Mutating a minibinder against a polyhydroxyalkanoic acid system protein

The surface that the binder covers is a largely hydrophobic stretch of helix, rich in methionine and edged by loops and charged side chains. It belongs to a polyhydroxyalkanoic acid system protein from Pseudomonadota, and the binder is a helical miniprotein of 90 residues. All structures and effects described here come from computation, and none has been measured.

Target sequence: MSNIHINYPMPCSLEQSKEVIQELLNDLAEKYYIHHHAIGENHYQLKGSGIKGEVKLDHQELIVTAQLNLMMMAFKPIIEKEIHNQLDKSFAHLS

Starting binder: DSSLSREEMKRILRQFKEAARRAKANGSAEDYIRSLIRILRNSSSEEIRKDADGKKIFFNLMRRNKDDPDLFDIIEAELDAYEAALEAED

Folding the sequences together gives this model.
């Protein structure tokens, strides 16, 4: 199915979850040129060189999935760490 | 990947692991990326060689993570898992 699968708990309001999602999407685009477009409410497709994925909010859980090509598989642990770090940072800024 | 034999895939993964070990030993994330690009450019698959041309993203990714002391141990462990999955399909 996918090479990355992250379930991140979001025990916060829907508006706070939307802010976290937008911060993640903007960070991936700015730092890694991973572009996004909405395919539903709180549901985004991701695309970059060697990476395709989705970000969605499902019942207070943020789900990030991605499929990596061969070269990007060598970077899988780095990509997962960066996503977790960005989510941790964004969530920590919620009051 | 329909353009690459399973044995060639295993060989590439082993070369990636060797590159990670060398990069850990010499402390150079950039040497890792150069090694990966070289390995992919030597592939018999045109699709795989085209992946090597995405190097700007790869250099940015490694530069942002070069200070993680566990970086190459984590990379090597993931490559071991991929190689083991390919072995299980034999």

At the start, the binder's first three helices cover target L70, M71, A74 and F75. Helix 4 runs past target Y32, Y33, M72 and I78, and helix 5 lies along target M73, K76 and P77. Each mutant is built on the current lead, the best design so far, and compared with it.

With I57->M and N65->Y, both in helix 4, the binder is predicted to hold the target about as firmly as before. Position 57 trades target Y33 for Y32, I34 and M72. The tyrosine keeps the asparagine's hydrogen bond to target E82, adds one to N85 and rests against I78, K81 and E82. Binder I48, meanwhile, leaves target L70. The added contacts bring no net gain, and neither mutation is kept.

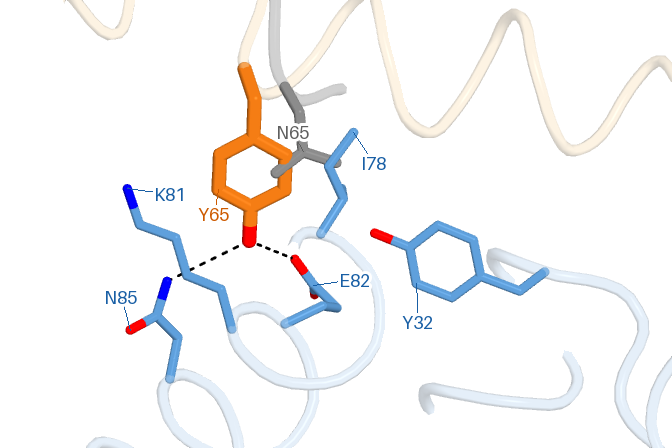
N65->Y beside target Y32, I78, K81, E82 and N85, with the old side chain gray, the new one orange and target residues blue. Throughout, dashed lines are the polar contacts of just the one model drawn; the discussion ignores those that don't recur across predictions.

The I12->L, I37->L mutant should bind the target less avidly than the current lead. In the lead, I12 of helix 1 touches target L70 and I37 of helix 2 touches target M71. The mutant yields no reliable model of the complex. Leucine is as hydrophobic as isoleucine but branches differently, so shape may matter at one or both sites.

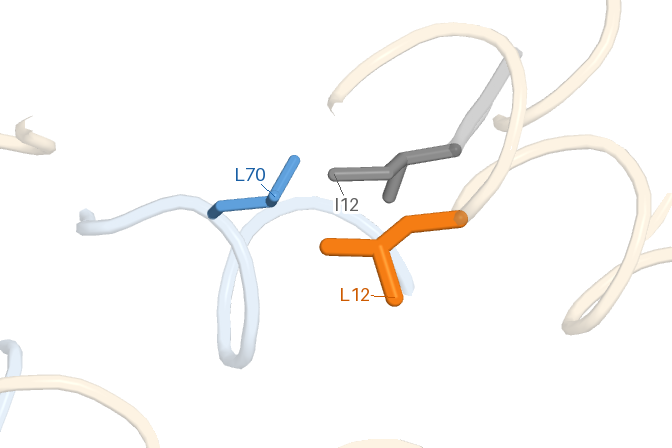
I12->L beside target L70.

The expected effect of L40->K with F58->H on affinity is detrimental. Binder L40, in helix 2, lies against target M71, and F58, in helix 4, against target M72 and F75. Both replacements put polar groups next to greasy side chains, a plausible cost, but the mutant cannot be placed with confidence and the two effects cannot be separated.

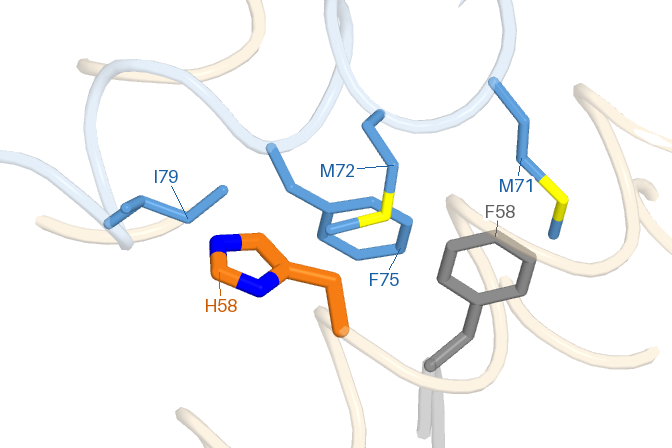
F58->H laid onto the earlier design's pose, with target M71, M72, F75 and I79.

With N65->I, the modelled binder holds the target about as firmly as the current lead. The hydrogen bond to target E82 gives way to a hydrophobic contact with I78, and the pose shifts. Binder R64 forms a salt bridge with target E82, while binder M62 loses target F75 and I78. Gains and losses appear to cancel, and the starting design remains the lead.

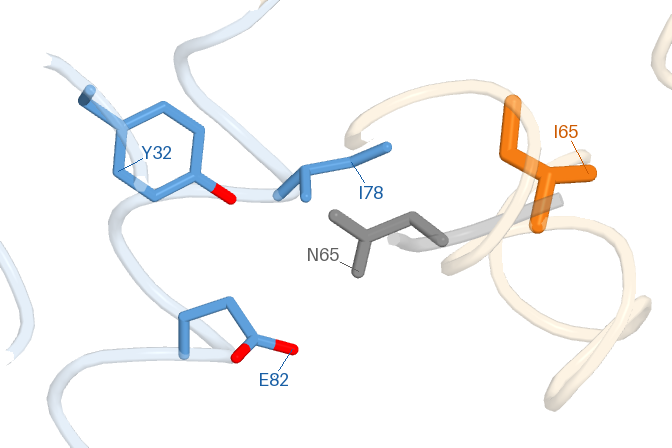
N65->I with target Y32, I78 and E82.

The N65->Y single mutant should bind more avidly than the current lead. Like asparagine, tyrosine hydrogen bonds to target E82, but its ring also lies against K81 and E82. Elsewhere, binder R64 leaves the like-charged target K31 and pairs with E82, and binder Y32 bonds to the backbone of target A74. Offering both a broad surface and a polar tip probably suits this charged edge. The comparison also suggests that I57->M offset the benefit earlier. N65->Y is carried forward.

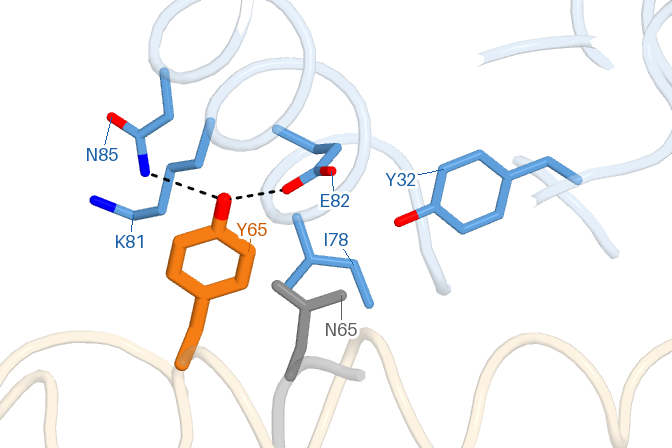
N65->Y with target Y32, I78, K81, E82 and N85.

For D53->I, the predicted effect on affinity is detrimental. D53 sits in the loop before helix 4 and has no persistent contact with the target, and the mutant gives no trustworthy pose. The contacts do not explain the loss, though a beta-branched side chain might strain this turn.

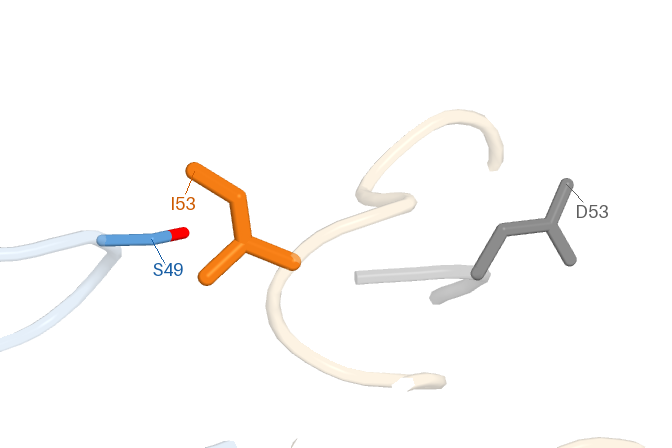
D53->I laid onto the earlier design's pose, near target S49.

With F58->G and E78->N, the binder is predicted to hold the target much more firmly. Glycine gives up the ring's packing against target M72 and only grazes F75. In helix 5, E78 had a salt bridge to target K76 but also sat near the like-charged E80. The neutral asparagine instead bonds to the backbone of target M73 and stays against P77.

The pose shifts, bringing binder F16 onto target M73 and binder L40 onto target L70. Removing a bulky ring may let the helices settle differently, and removing the acid may relieve repulsion, but neither mutation is tested alone. Both enter the lead.

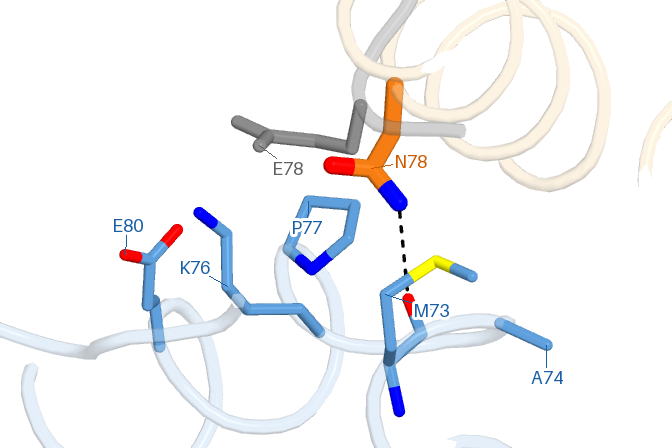
E78->N with target M73, A74, K76, P77 and E80.

The I57->K mutant should bind far less avidly than the current lead. In the lead's new pose, I57 nestles among target Y32, I34 and M72. Lysine keeps these neighbours, reaches G48 and I51, and bonds to the backbone of Y32 and S49, all on the target. Burying a charge in this hydrophobic pocket probably costs more than those bonds repay, so the longer set of contacts is misleading.

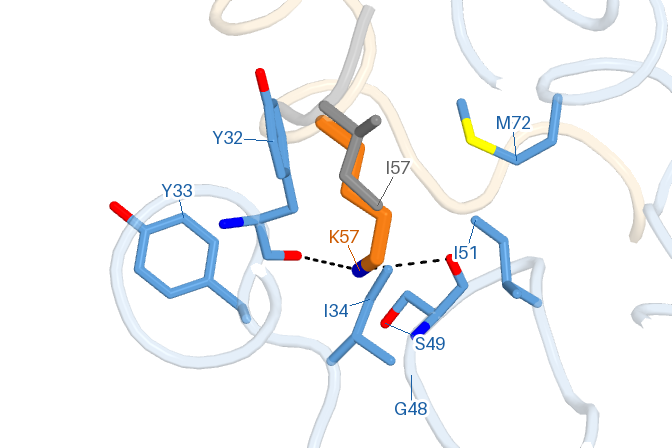
I57->K among target Y32, Y33, I34, G48, S49, I51 and M72.

The computed effect of L61->I on affinity is unfavorable. From helix 4, leucine reaches target Y32, F75, I78, I79 and E82. Isoleucine loses I79 and E82, and neighbouring binder M62 lets go of target I78. Branching nearer the backbone seems to fill this hollow less well.

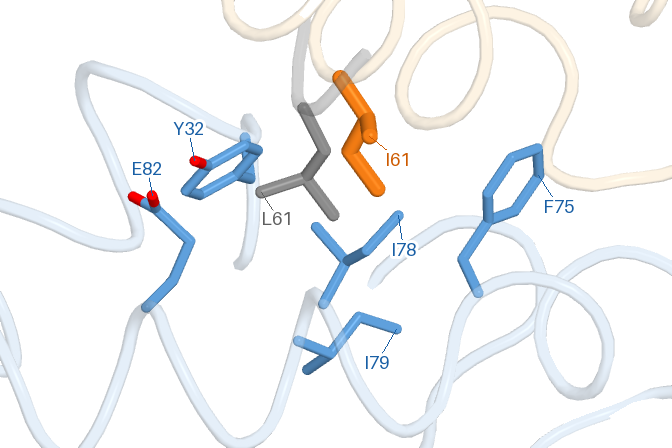
L61->I with target Y32, F75, I78, I79 and E82.

With D53->L and F59->T, the modelled binder holds the target more firmly. In the current lead, D53 touches target S49 and bonds through its backbone to N69. Leucine only brushes target S49, G50, N69, M71 and M72, and position 59 in helix 4 has no lasting target contact with either side chain. Around them, binder D51 gains a backbone hydrogen bond to target N69, binder I57 reaches target I51, and binder Y32 moves from target A74 to F75.

The benefit may be indirect and cannot be assigned to either mutation. Isoleucine at 53 fared poorly, but it differs in branching and was tried on an earlier lead. Both mutations are carried forward.

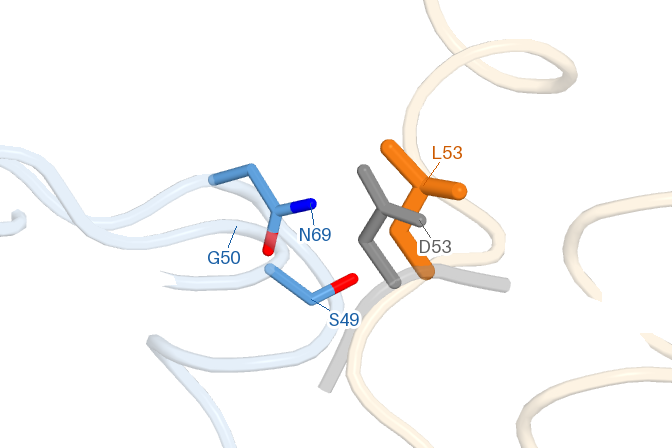
D53->L near target S49, G50 and N69.

The M9->Q, K55->L mutant should bind less avidly than the current lead. Glutamine in helix 1 still meets target L70, though with a polar amide in place of methionine's hydrophobic end. Leucine in helix 4 skims target M71 and F75, where lysine had no regular contact. Binder Y32 and I33 lose target F75 and binder L36 loses target M71, so a looser fit of helix 2 may contribute.

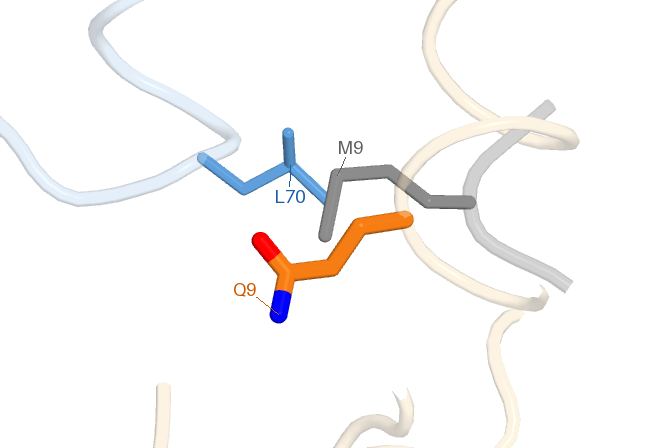
M9->Q beside target L70.

The expected effect of S44->F with I75->H on affinity is strongly detrimental. Binder S44 lies in a loop with no steady hold on the target, and I75 in helix 5 only grazes target A74. No dependable pose emerges, and such sparse contacts do not account for the loss.

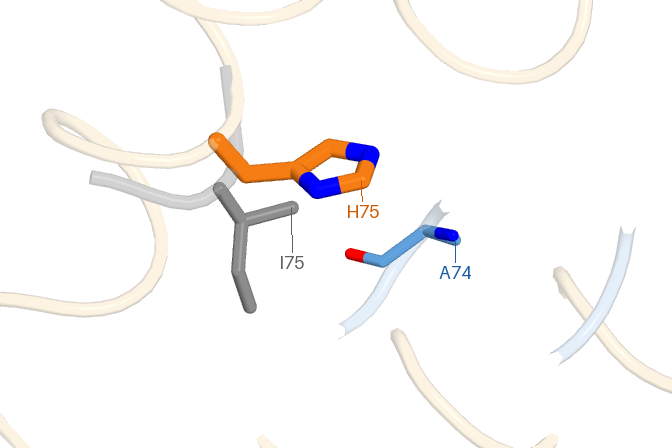
I75->H laid onto the earlier design's pose, near target A74.

With Y32->N and Y65->M, the binder is predicted to hold the target far less firmly. In the lead, binder Y32 rests on target F75, while Y65 lies against target I78, K81 and E82 and hydrogen bonds to E82 and N85. The mutant has no convincing pose. Asparagine offers little hydrophobic surface and methionine has no hydroxyl, so either could be responsible.

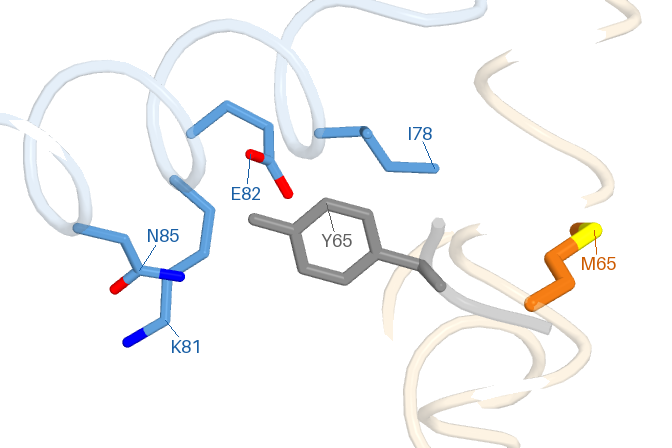
Y65->M with target I78, K81, E82 and N85.

The D68->E mutant should bind less avidly than the current lead. Both acids form a salt bridge with target K81 from the loop after helix 4. Farther away, binder Y32 and I33 lose target F75 and binder L36 loses target M71. The longer side chain may preserve the charge pair at the price of nudging the binder out of position.

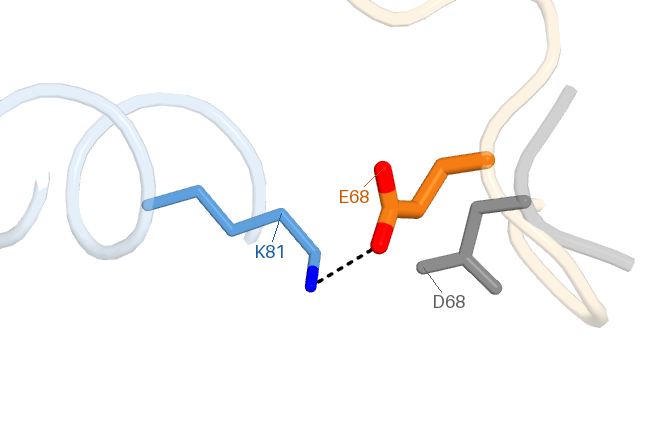
D68->E with target K81, the old binder laid onto the new pose.

For D68->E together with Y82->L, the predicted effect on affinity is strongly detrimental. The salt bridge to target K81 again survives. In helix 5, Y82 spans target M1 and M73, whereas leucine reaches only M73, and binder L40 comes off target L70. The drop is larger than with D68->E alone, which suggests that the ring at 82 is useful.

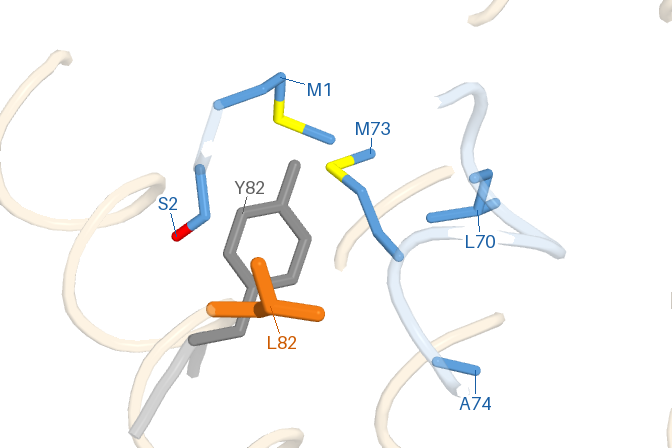
Y82->L with target M1, S2, L70, M73 and A74.

With L36->A and Y65->Q, the binder is expected to hold the target much less firmly. L36 in helix 2 bridges target M71 and F75, a reach that alanine lacks. Glutamine could still form hydrogen bonds, but has no ring to lay over target I78, K81 and E82. These explanations are tentative, since the complex cannot be modelled reliably.

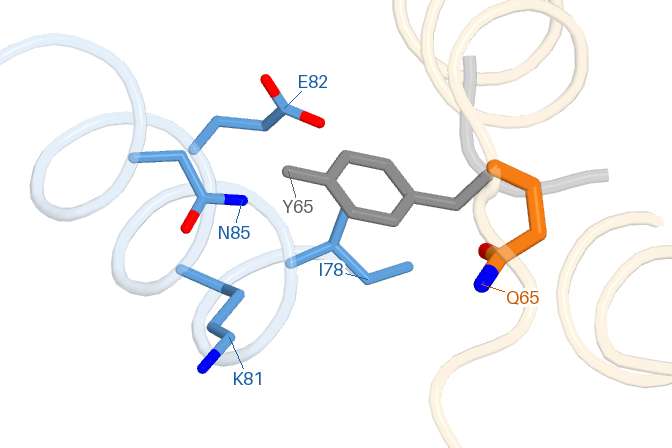
Y65->Q with target I78, K81, E82 and N85.

The D51->E, Y65->T mutant should bind less avidly than the current lead. Position 51 in helix 3 keeps its packing and hydrogen bonds with target N69 and L70. Threonine touches only target I78, giving up K81 and the bonds to E82 and N85. The contacts point toward position 65, although the pair does not isolate it.

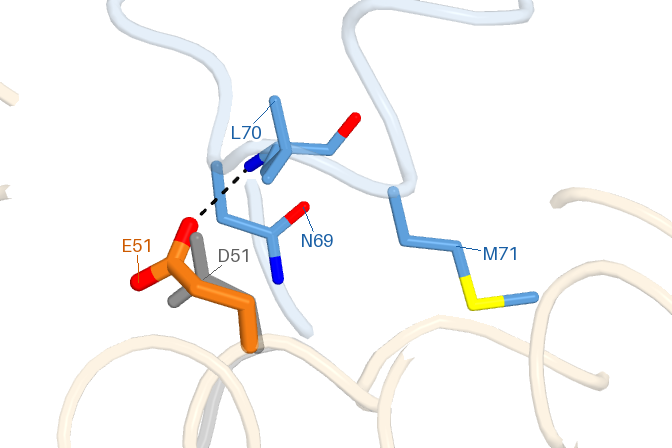
D51->E with target N69, L70 and M71.

The computed effect of R64->Y with Y82->I on affinity is strongly unfavorable. Tyrosine at 64 removes a positive charge from beside target K31 and leans on target Y32, which looks helpful. Isoleucine at 82, however, keeps target M73 and loses M1, as leucine did. Binder L36 and I37 also leave target M71, and binder L40 leaves target L70. Lost hydrophobic packing may outweigh any relief of repulsion.

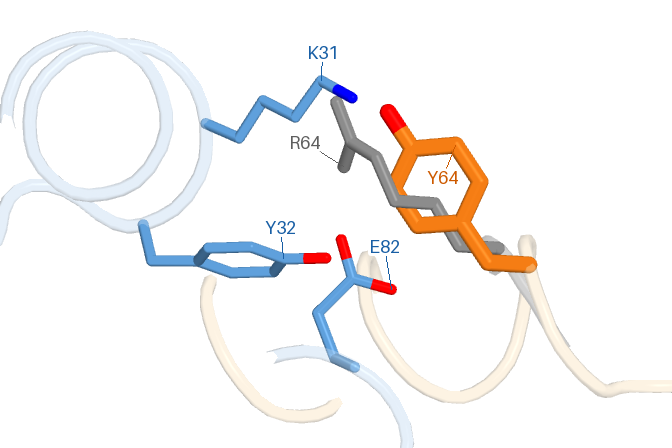
R64->Y with target K31, Y32 and E82.

With S44->F alone, the binder is predicted to hold the target far less firmly. Neither side chain makes lasting contact with the target, yet binder D51 loses its hold on target N69 and binder L36 leaves target M71. Phenylalanine may disturb the loop that sets up helix 3. This mutation could by itself account for the earlier loss with I75->H, leaving the histidine's effect unknown.

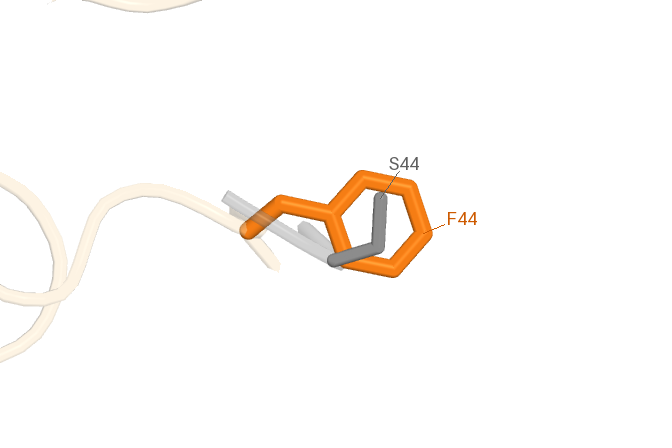
S44->F with the old binder laid onto the new pose, and no target residue close enough to draw.

The best design overall carries D53->L, F58->G, F59->T, N65->Y and E78->N. It is predicted to bind far more strongly than the starting binder, and its interface is modelled with confidence.

Final binder: DSSLSREEMKRILRQFKEAARRAKANGSAEDYIRSLIRILRNSSSEEIRKDALGKKIGTNLMRRYKDDPDLFDIIEANLDAYEAALEAED

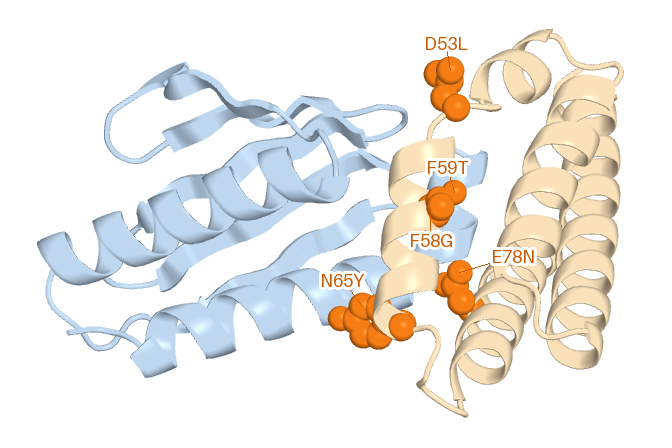
The final complex, with the target pale blue, the binder pale orange and the side chains that differ from the start as orange spheres.

The predictions favor hydrophobic cover over target L70, M71, A74 and F75, supplied by binder M9, F16, Y32, I33, L36, I37, L40 and M62. They favor isoleucine at binder position 57, in the pocket formed by target Y32, I34, I51 and M72, and leucine at 61, reaching target I78 and I79. At the edges, they favor tyrosine at 65 for packing and hydrogen bonding around target E82, aspartate at 68 opposite target K81, and tyrosine at 82 across target M1 and M73. Glycine at 58 with a neutral asparagine at 78 is favored as a pair, as is leucine at 53 with threonine at 59.

The same predictions argue against a buried charge at binder position 57, a bulky ring in the loop at 44, and smaller side chains in place of the interface tyrosines. Even conservative changes in branching or length, as at 61 and 68, are expected to weaken binding.